# Designing a nanobody against an N-acetyltransferase

The target is an N-acetyltransferase from Actinomycetes.

Target sequence: MDGGDDQRDGAEPSPVETTERLLLHRPAETDLDELFALYSDPRLAEGDPLLLHPTRAHTRAVLDRRREQWARDGLSSWVVRERNPRGGGGLIGVGGCSLLAGTAWNVAFTLHPDHWDKGYAQEIATAGIGRARLLRPELPITAVVVEQNRRSHRAVERLGLVRAWAGTDAHSPDPTARVVLYADRPLSAERIDRLTS

Starting nanobody, numbered sequentially along the chain: EVQLVESGGGLVQAGGSLRLSCAASGSTFSFLIMRWYRQAPGKQRELVASIYDDGRTRYVDSVKGRFTISRDNAENTLYLQMNSLKPEDTAVYYCWDQTGDPYRDGYWGQGTQVTVSS

Every structure and binding outcome here is predicted by computation rather than measured.

## Design 1: Y52L + T99D

What do a leucine in CDR2 and an aspartate in CDR3 do to the starting baseline?

Result: Y52L + T99D is predicted to weaken binding. In the baseline, binder Y52 rests against target H171, S172 and P173, while binder T99 only grazes target A61 and R65. Leucine may cover less surface than the ring, but the variant has no reliable placement to confirm this.

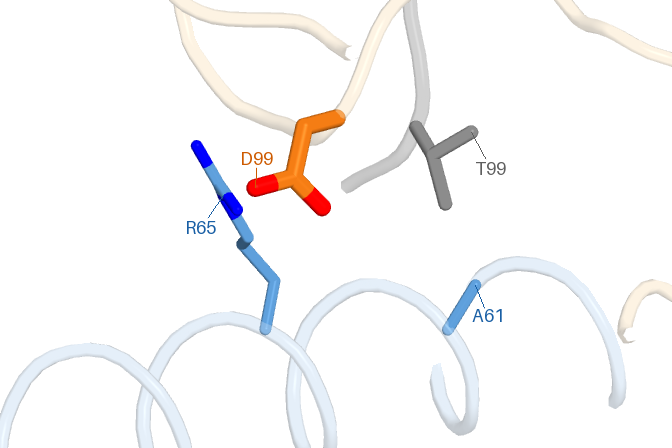
T99D near target A61 and R65, overlaid on the baseline pose, with the old side chain gray, the new one orange and target residues blue. These views use one predicted model apiece and draw its polar contacts as dashes; the text goes by what most predictions agree on, which may be fewer bonds.

## Design 2: L32P + Y107H

How does the binder fare with proline in CDR1 and histidine in CDR3?

Result: Predicted affinity is much lower with L32P + Y107H. Binder L32 originally lies against target H58, and binder Y107 contacts target R65 and hydrogen-bonds to E68. The new pose is uncertain, so loop distortion by proline is only one possibility.

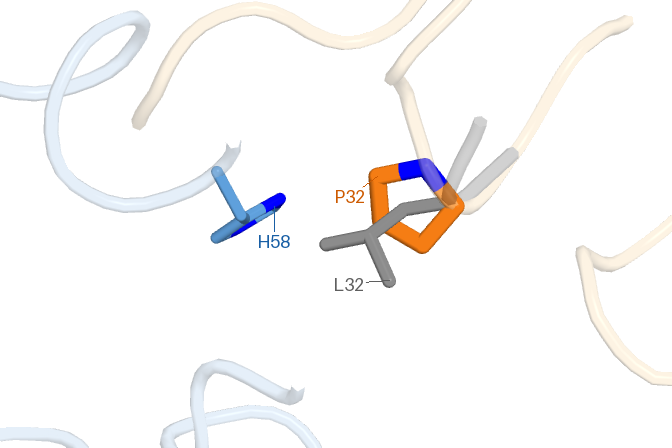
L32P beside target H58, overlaid on the baseline pose.

## Design 3: Y52K + G100S + Y103H

What if two tyrosines and a glycine become more polar residues?

Result: The modelled interface deteriorates with Y52K + G100S + Y103H. The binder gives up Y52's ring against target H171–P173, Y103's hydroxyl group, and a flexible glycine near target V62. Binder Y103 hydrogen-bonds to target D48 in the baseline, but no dependable pose shows what happens afterwards.

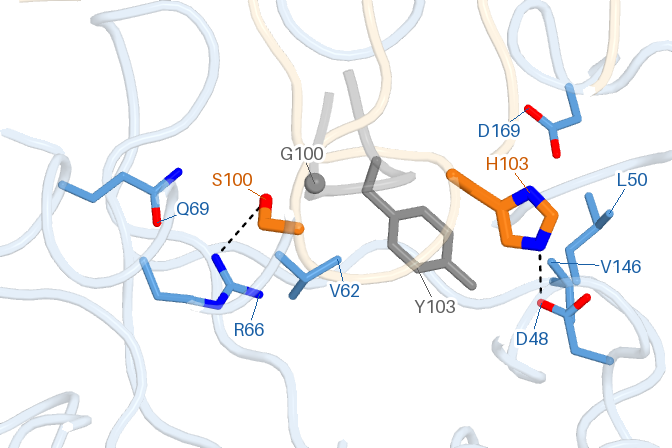
Y103H and G100S with target D48, L50, V62 and R66.

## Design 4: Y52L + D105Y

What happens when leucine at 52 accompanies tyrosine at 105?

Result: Y52L + D105Y is predicted to bind more weakly. Binder D105 forms a salt bridge with target R65 and a hydrogen bond with Q69. Losing its charge may matter, though the pose is unresolved and the ring at binder position 52 goes too.

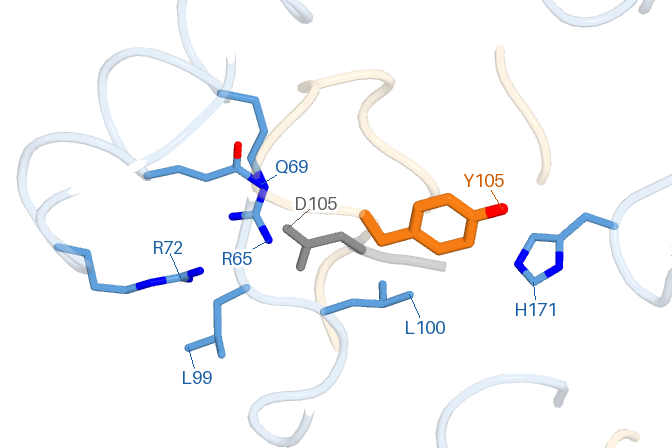
D105Y near target R65 and Q69, overlaid on the baseline pose.

## Design 5: Q98Y + T99V + P102F

How does a more hydrophobic CDR3 perform?

Result: With Q98Y + T99V + P102F, the modelled interface improves. The original residues make little or no contact. Now binder F102 nestles among target R66, S77, V94, A108 and F109, plausibly burying nonpolar surface. Target R65 meets binder V99 and hydrogen-bonds to the backbone of binder Y98, while binder G100 gains a backbone hydrogen bond to target H53. No mutation is isolated, and all three enter the baseline.

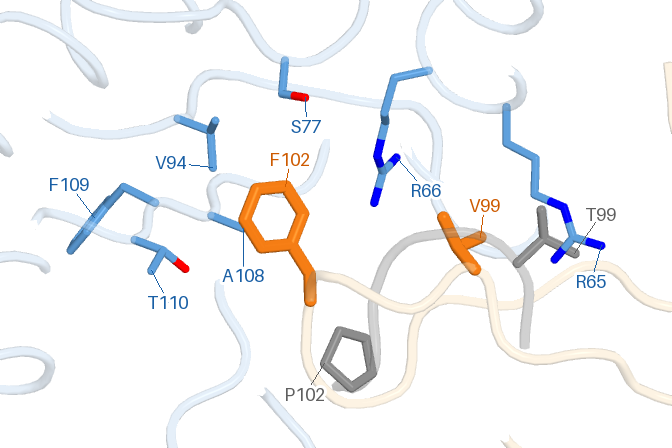
P102F and T99V with target R65, R66, A108 and F109, the old binder overlaid on the new pose.

## Design 6: L32G + F102L

What follows from shrinking two hydrophobic side chains?

Result: L32G + F102L is predicted to weaken binding greatly. Binder G32 loses the contact with target H58, and binder L102 merely brushes target S98 and A108. Leucine seems unable to fill the ring's space, although either loss could contribute.

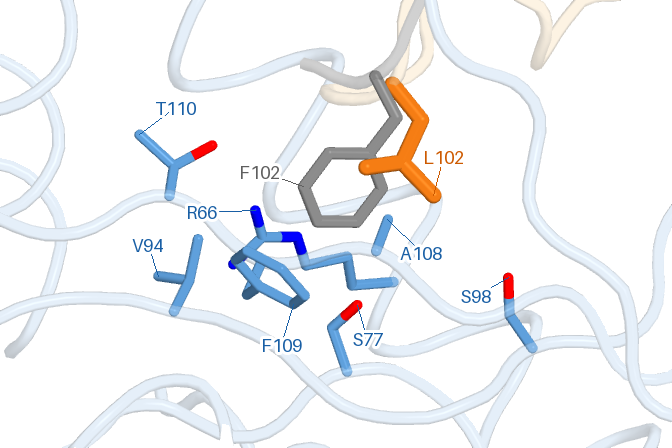
F102L among target R66, S77, V94, S98 and A108.

## Design 7: F102S + D105W

What if position 102 becomes small and polar while 105 becomes aromatic?

Result: F102S + D105W gives far lower predicted affinity. It removes both the binder's well-packed F102 ring and its D105 charge, which in this baseline pairs with target R66. Both losses are plausible causes, but the new contacts cannot be assigned reliably.

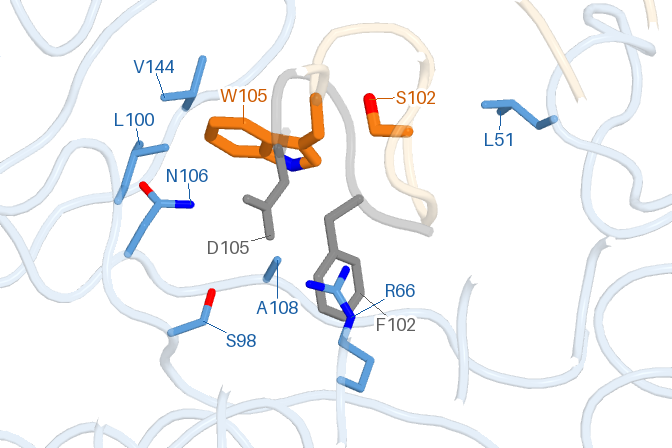
D105W and F102S with target R66, S98, L100 and A108.

## Design 8: V99D + R104S

How does making CDR3 more negative affect the interface?

Result: The V99D + R104S design is predicted to bind more weakly. Binder D99 still leans on target R65, but binder S104 lacks the arginine's salt bridge to target D169 and its contacts with H171 and T196. The pose shifts, and binder G100 loses its bond to target H53. Serine may be too small to hold the loop in place.

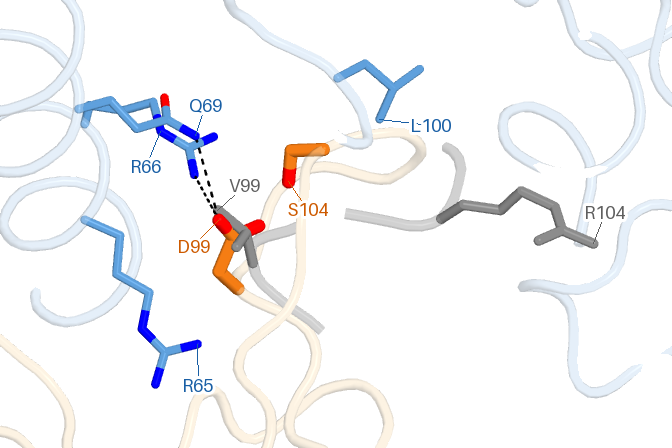
R104S and V99D with target R65, R66, Q69 and L100, the old binder overlaid on the new pose.

## Design 9: M34S + D53R

What comes of serine in CDR1 and a charge reversal in CDR2?

Result: M34S + D53R is predicted to strengthen binding. Where binder D53 hardly reaches target P54, the arginine lies against target L50 and P54 and hydrogen-bonds to the backbone of target L52. Its long stem and polar tip appear to suit this loop. Binder position 34 has no consistent contact before or after, but could act indirectly. Both mutations join the baseline.

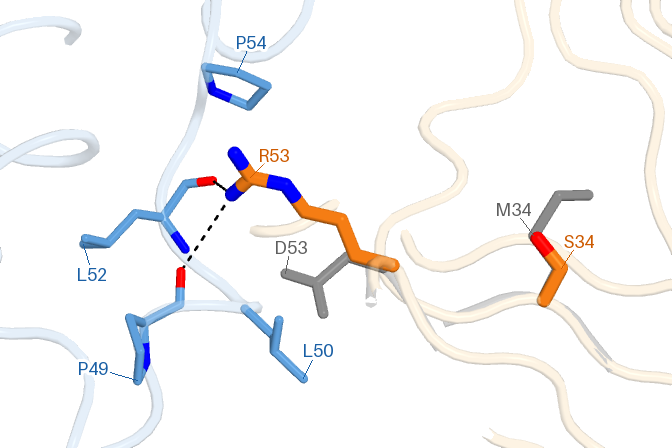
D53R and M34S with target L50, L52 and P54, the old binder overlaid on the new pose.

## Design 10: G100I + Y103F + R104S

What happens when CDR3 gains bulk at 100 and is trimmed at 103 and 104?

Result: The modelled interface deteriorates sharply with G100I + Y103F + R104S. Binder position 100 trades its backbone bond to target H53 for contact with L50. Binder 103 and 104 start with only glancing contacts; F103 now meets target A108, while serine stays peripheral. The binder shifts and loses contacts with target L51, A170 and S197, perhaps because the loop needs glycine's flexibility.

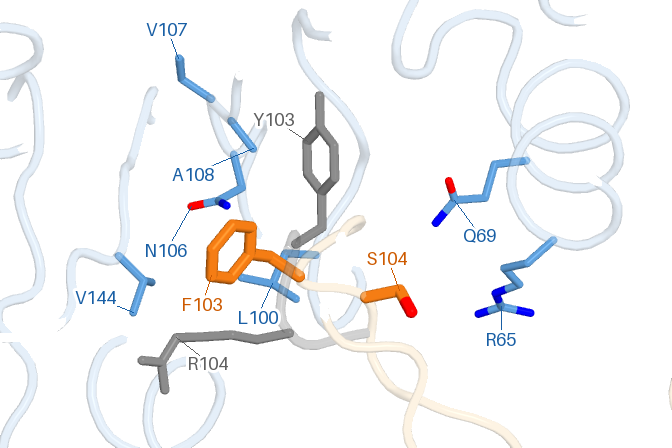
Y103F and R104S with target R65, Q69, L100 and A108.

## Design 11: Y52F + R104L

How do nonpolar replacements at 52 and 104 compare with the baseline?

Result: Predicted affinity is higher with Y52F + R104L. Binder F52 stays against target H171–P173 despite losing tyrosine's hydrogen bonds. Replacing a loosely engaged arginine, binder L104 fits against target A170, H171, T196 and S197, and its backbone hydrogen-bonds to H171. Close packing may matter more than charge here. The pair is carried into the baseline.

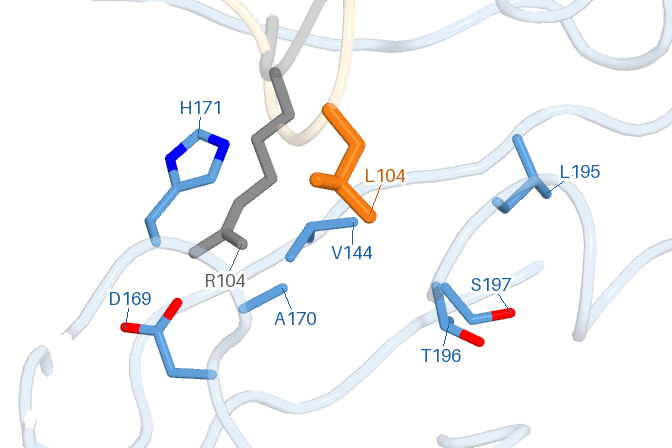
R104L with target A170, H171, T196 and S197.

## Design 12: D54T + D105E

What is the effect of replacing two aspartates?

Result: D54T + D105E is predicted to bind far more weakly. Binder T54 loses contact with target L50. Binder D105 forms salt bridges with both target R65 and R66, whereas glutamate keeps only R66 and adds a hydrogen bond to target S98. The longer side chain may misplace the charge, though D54T could also be responsible.

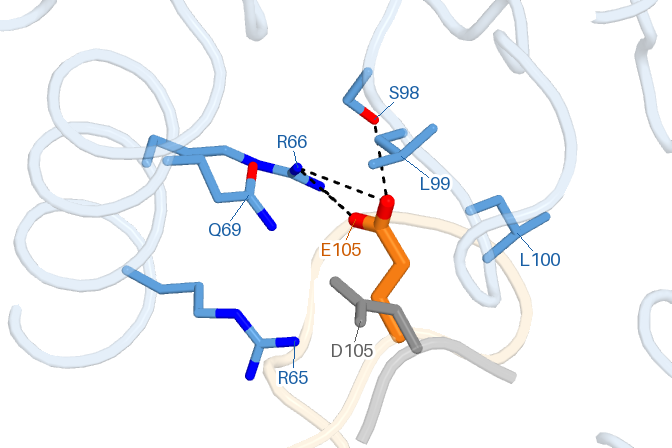
D105E with target R65, R66, S98 and L100.

## Design 13: F52D + F102Q

What if two phenylalanines become polar?

Result: F52D + F102Q lowers predicted affinity. Binder D52 retains only a faint touch on target P173 in place of the ring's broad contact. Binder Q102 still meets target R66 and A108 and hydrogen-bonds to S98, but loses target L100. The new polar contacts apparently do not repay the lost packing.

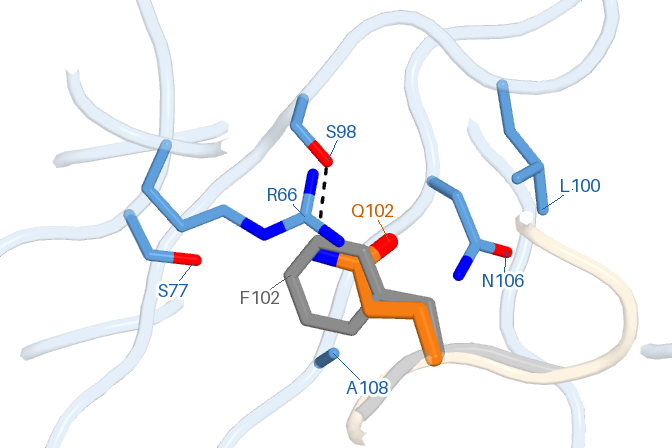
F102Q with target R66, S98, L100 and A108.

## Design 14: V99I + Y103F

What do an added carbon and a removed hydroxyl change?

Result: V99I + Y103F is predicted to weaken binding substantially. Binder I99 keeps target R65 but loses V62. Binder F103 remains against target V144, H171 and V179 but lacks tyrosine's hydrogen bond to the A170 backbone. That bond may orient the loop, or isoleucine may fit poorly.

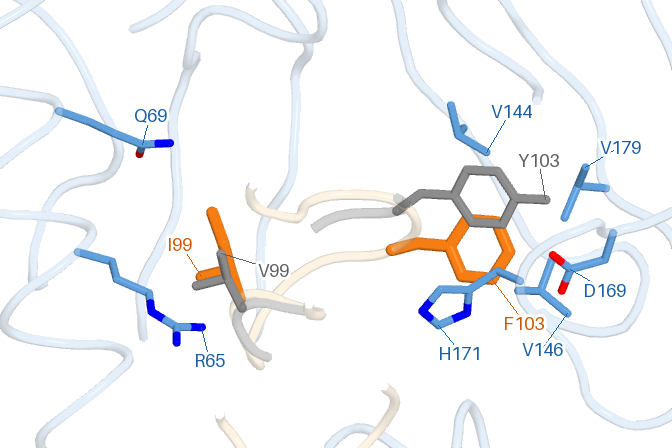
Y103F and V99I with target R65, V144, H171 and V179.

## Design 15: F52Y + F102P

What happens when two positions revert to their starting residues?

Result: With F52Y + F102P, the modelled interface deteriorates markedly. Binder Y52 regains hydrogen bonds to the backbone of target A170 and S172, but binder P102 only skims target S98, N106 and A108. Since earlier baselines accommodate Y52, losing the ring at 102 is the likelier cause, though it is not tested alone.

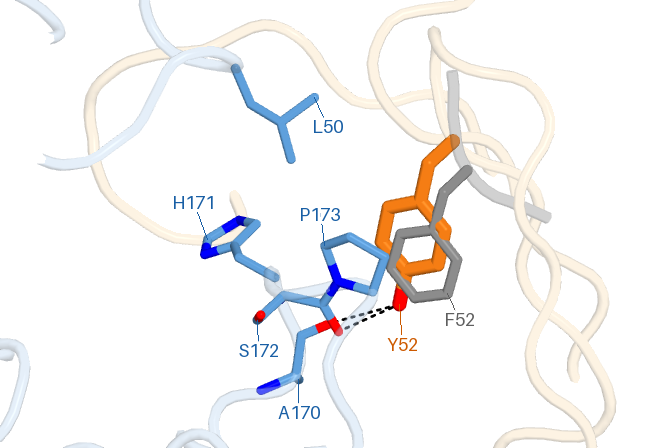
F52Y with target A170, H171, S172 and P173.

## The final design

Design 11 is the best overall, predicted to bind far more tightly than the start. It carries M34S + Y52F + D53R + Q98Y + T99V + P102F + R104L.

Final sequence: EVQLVESGGGLVQAGGSLRLSCAASGSTFSFLISRWYRQAPGKQRELVASIFRDGRTRYVDSVKGRFTISRDNAENTLYLQMNSLKPEDTAVYYCWDYVGDFYLDGYWGQGTQVTVSS

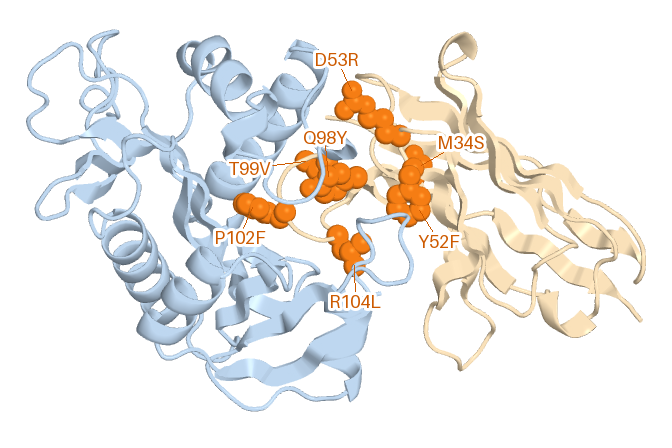
The final complex, with the target pale blue, the binder pale orange and side chains that differ from the start as orange spheres.

## What this target wants from a binder

Because the mutations come in groups, each preference is an inference. In the binder's CDR3, the predictions favor phenylalanine at 102 against target R66, S98, L100 and A108, with tyrosine at 103 and leucine at 104 around target A170 and H171. They also favor compact valine at 99, glycine at 100, and a short acidic side chain at 105 that reaches both target R65 and R66.

In CDR2, they favor an aromatic ring at 52 against target H171–P173, with arginine at 53 and aspartate at 54 beside target L50. In CDR1, binder L32 supplies contact with target H58.

The predictions argue against removing the rings at binder positions 52 and 102, placing aspartate at 99, enlarging 100 or shrinking 104 to serine. Even conservative swaps such as D105E, V99I and Y103F call for caution, since each appears in a design with much lower predicted affinity.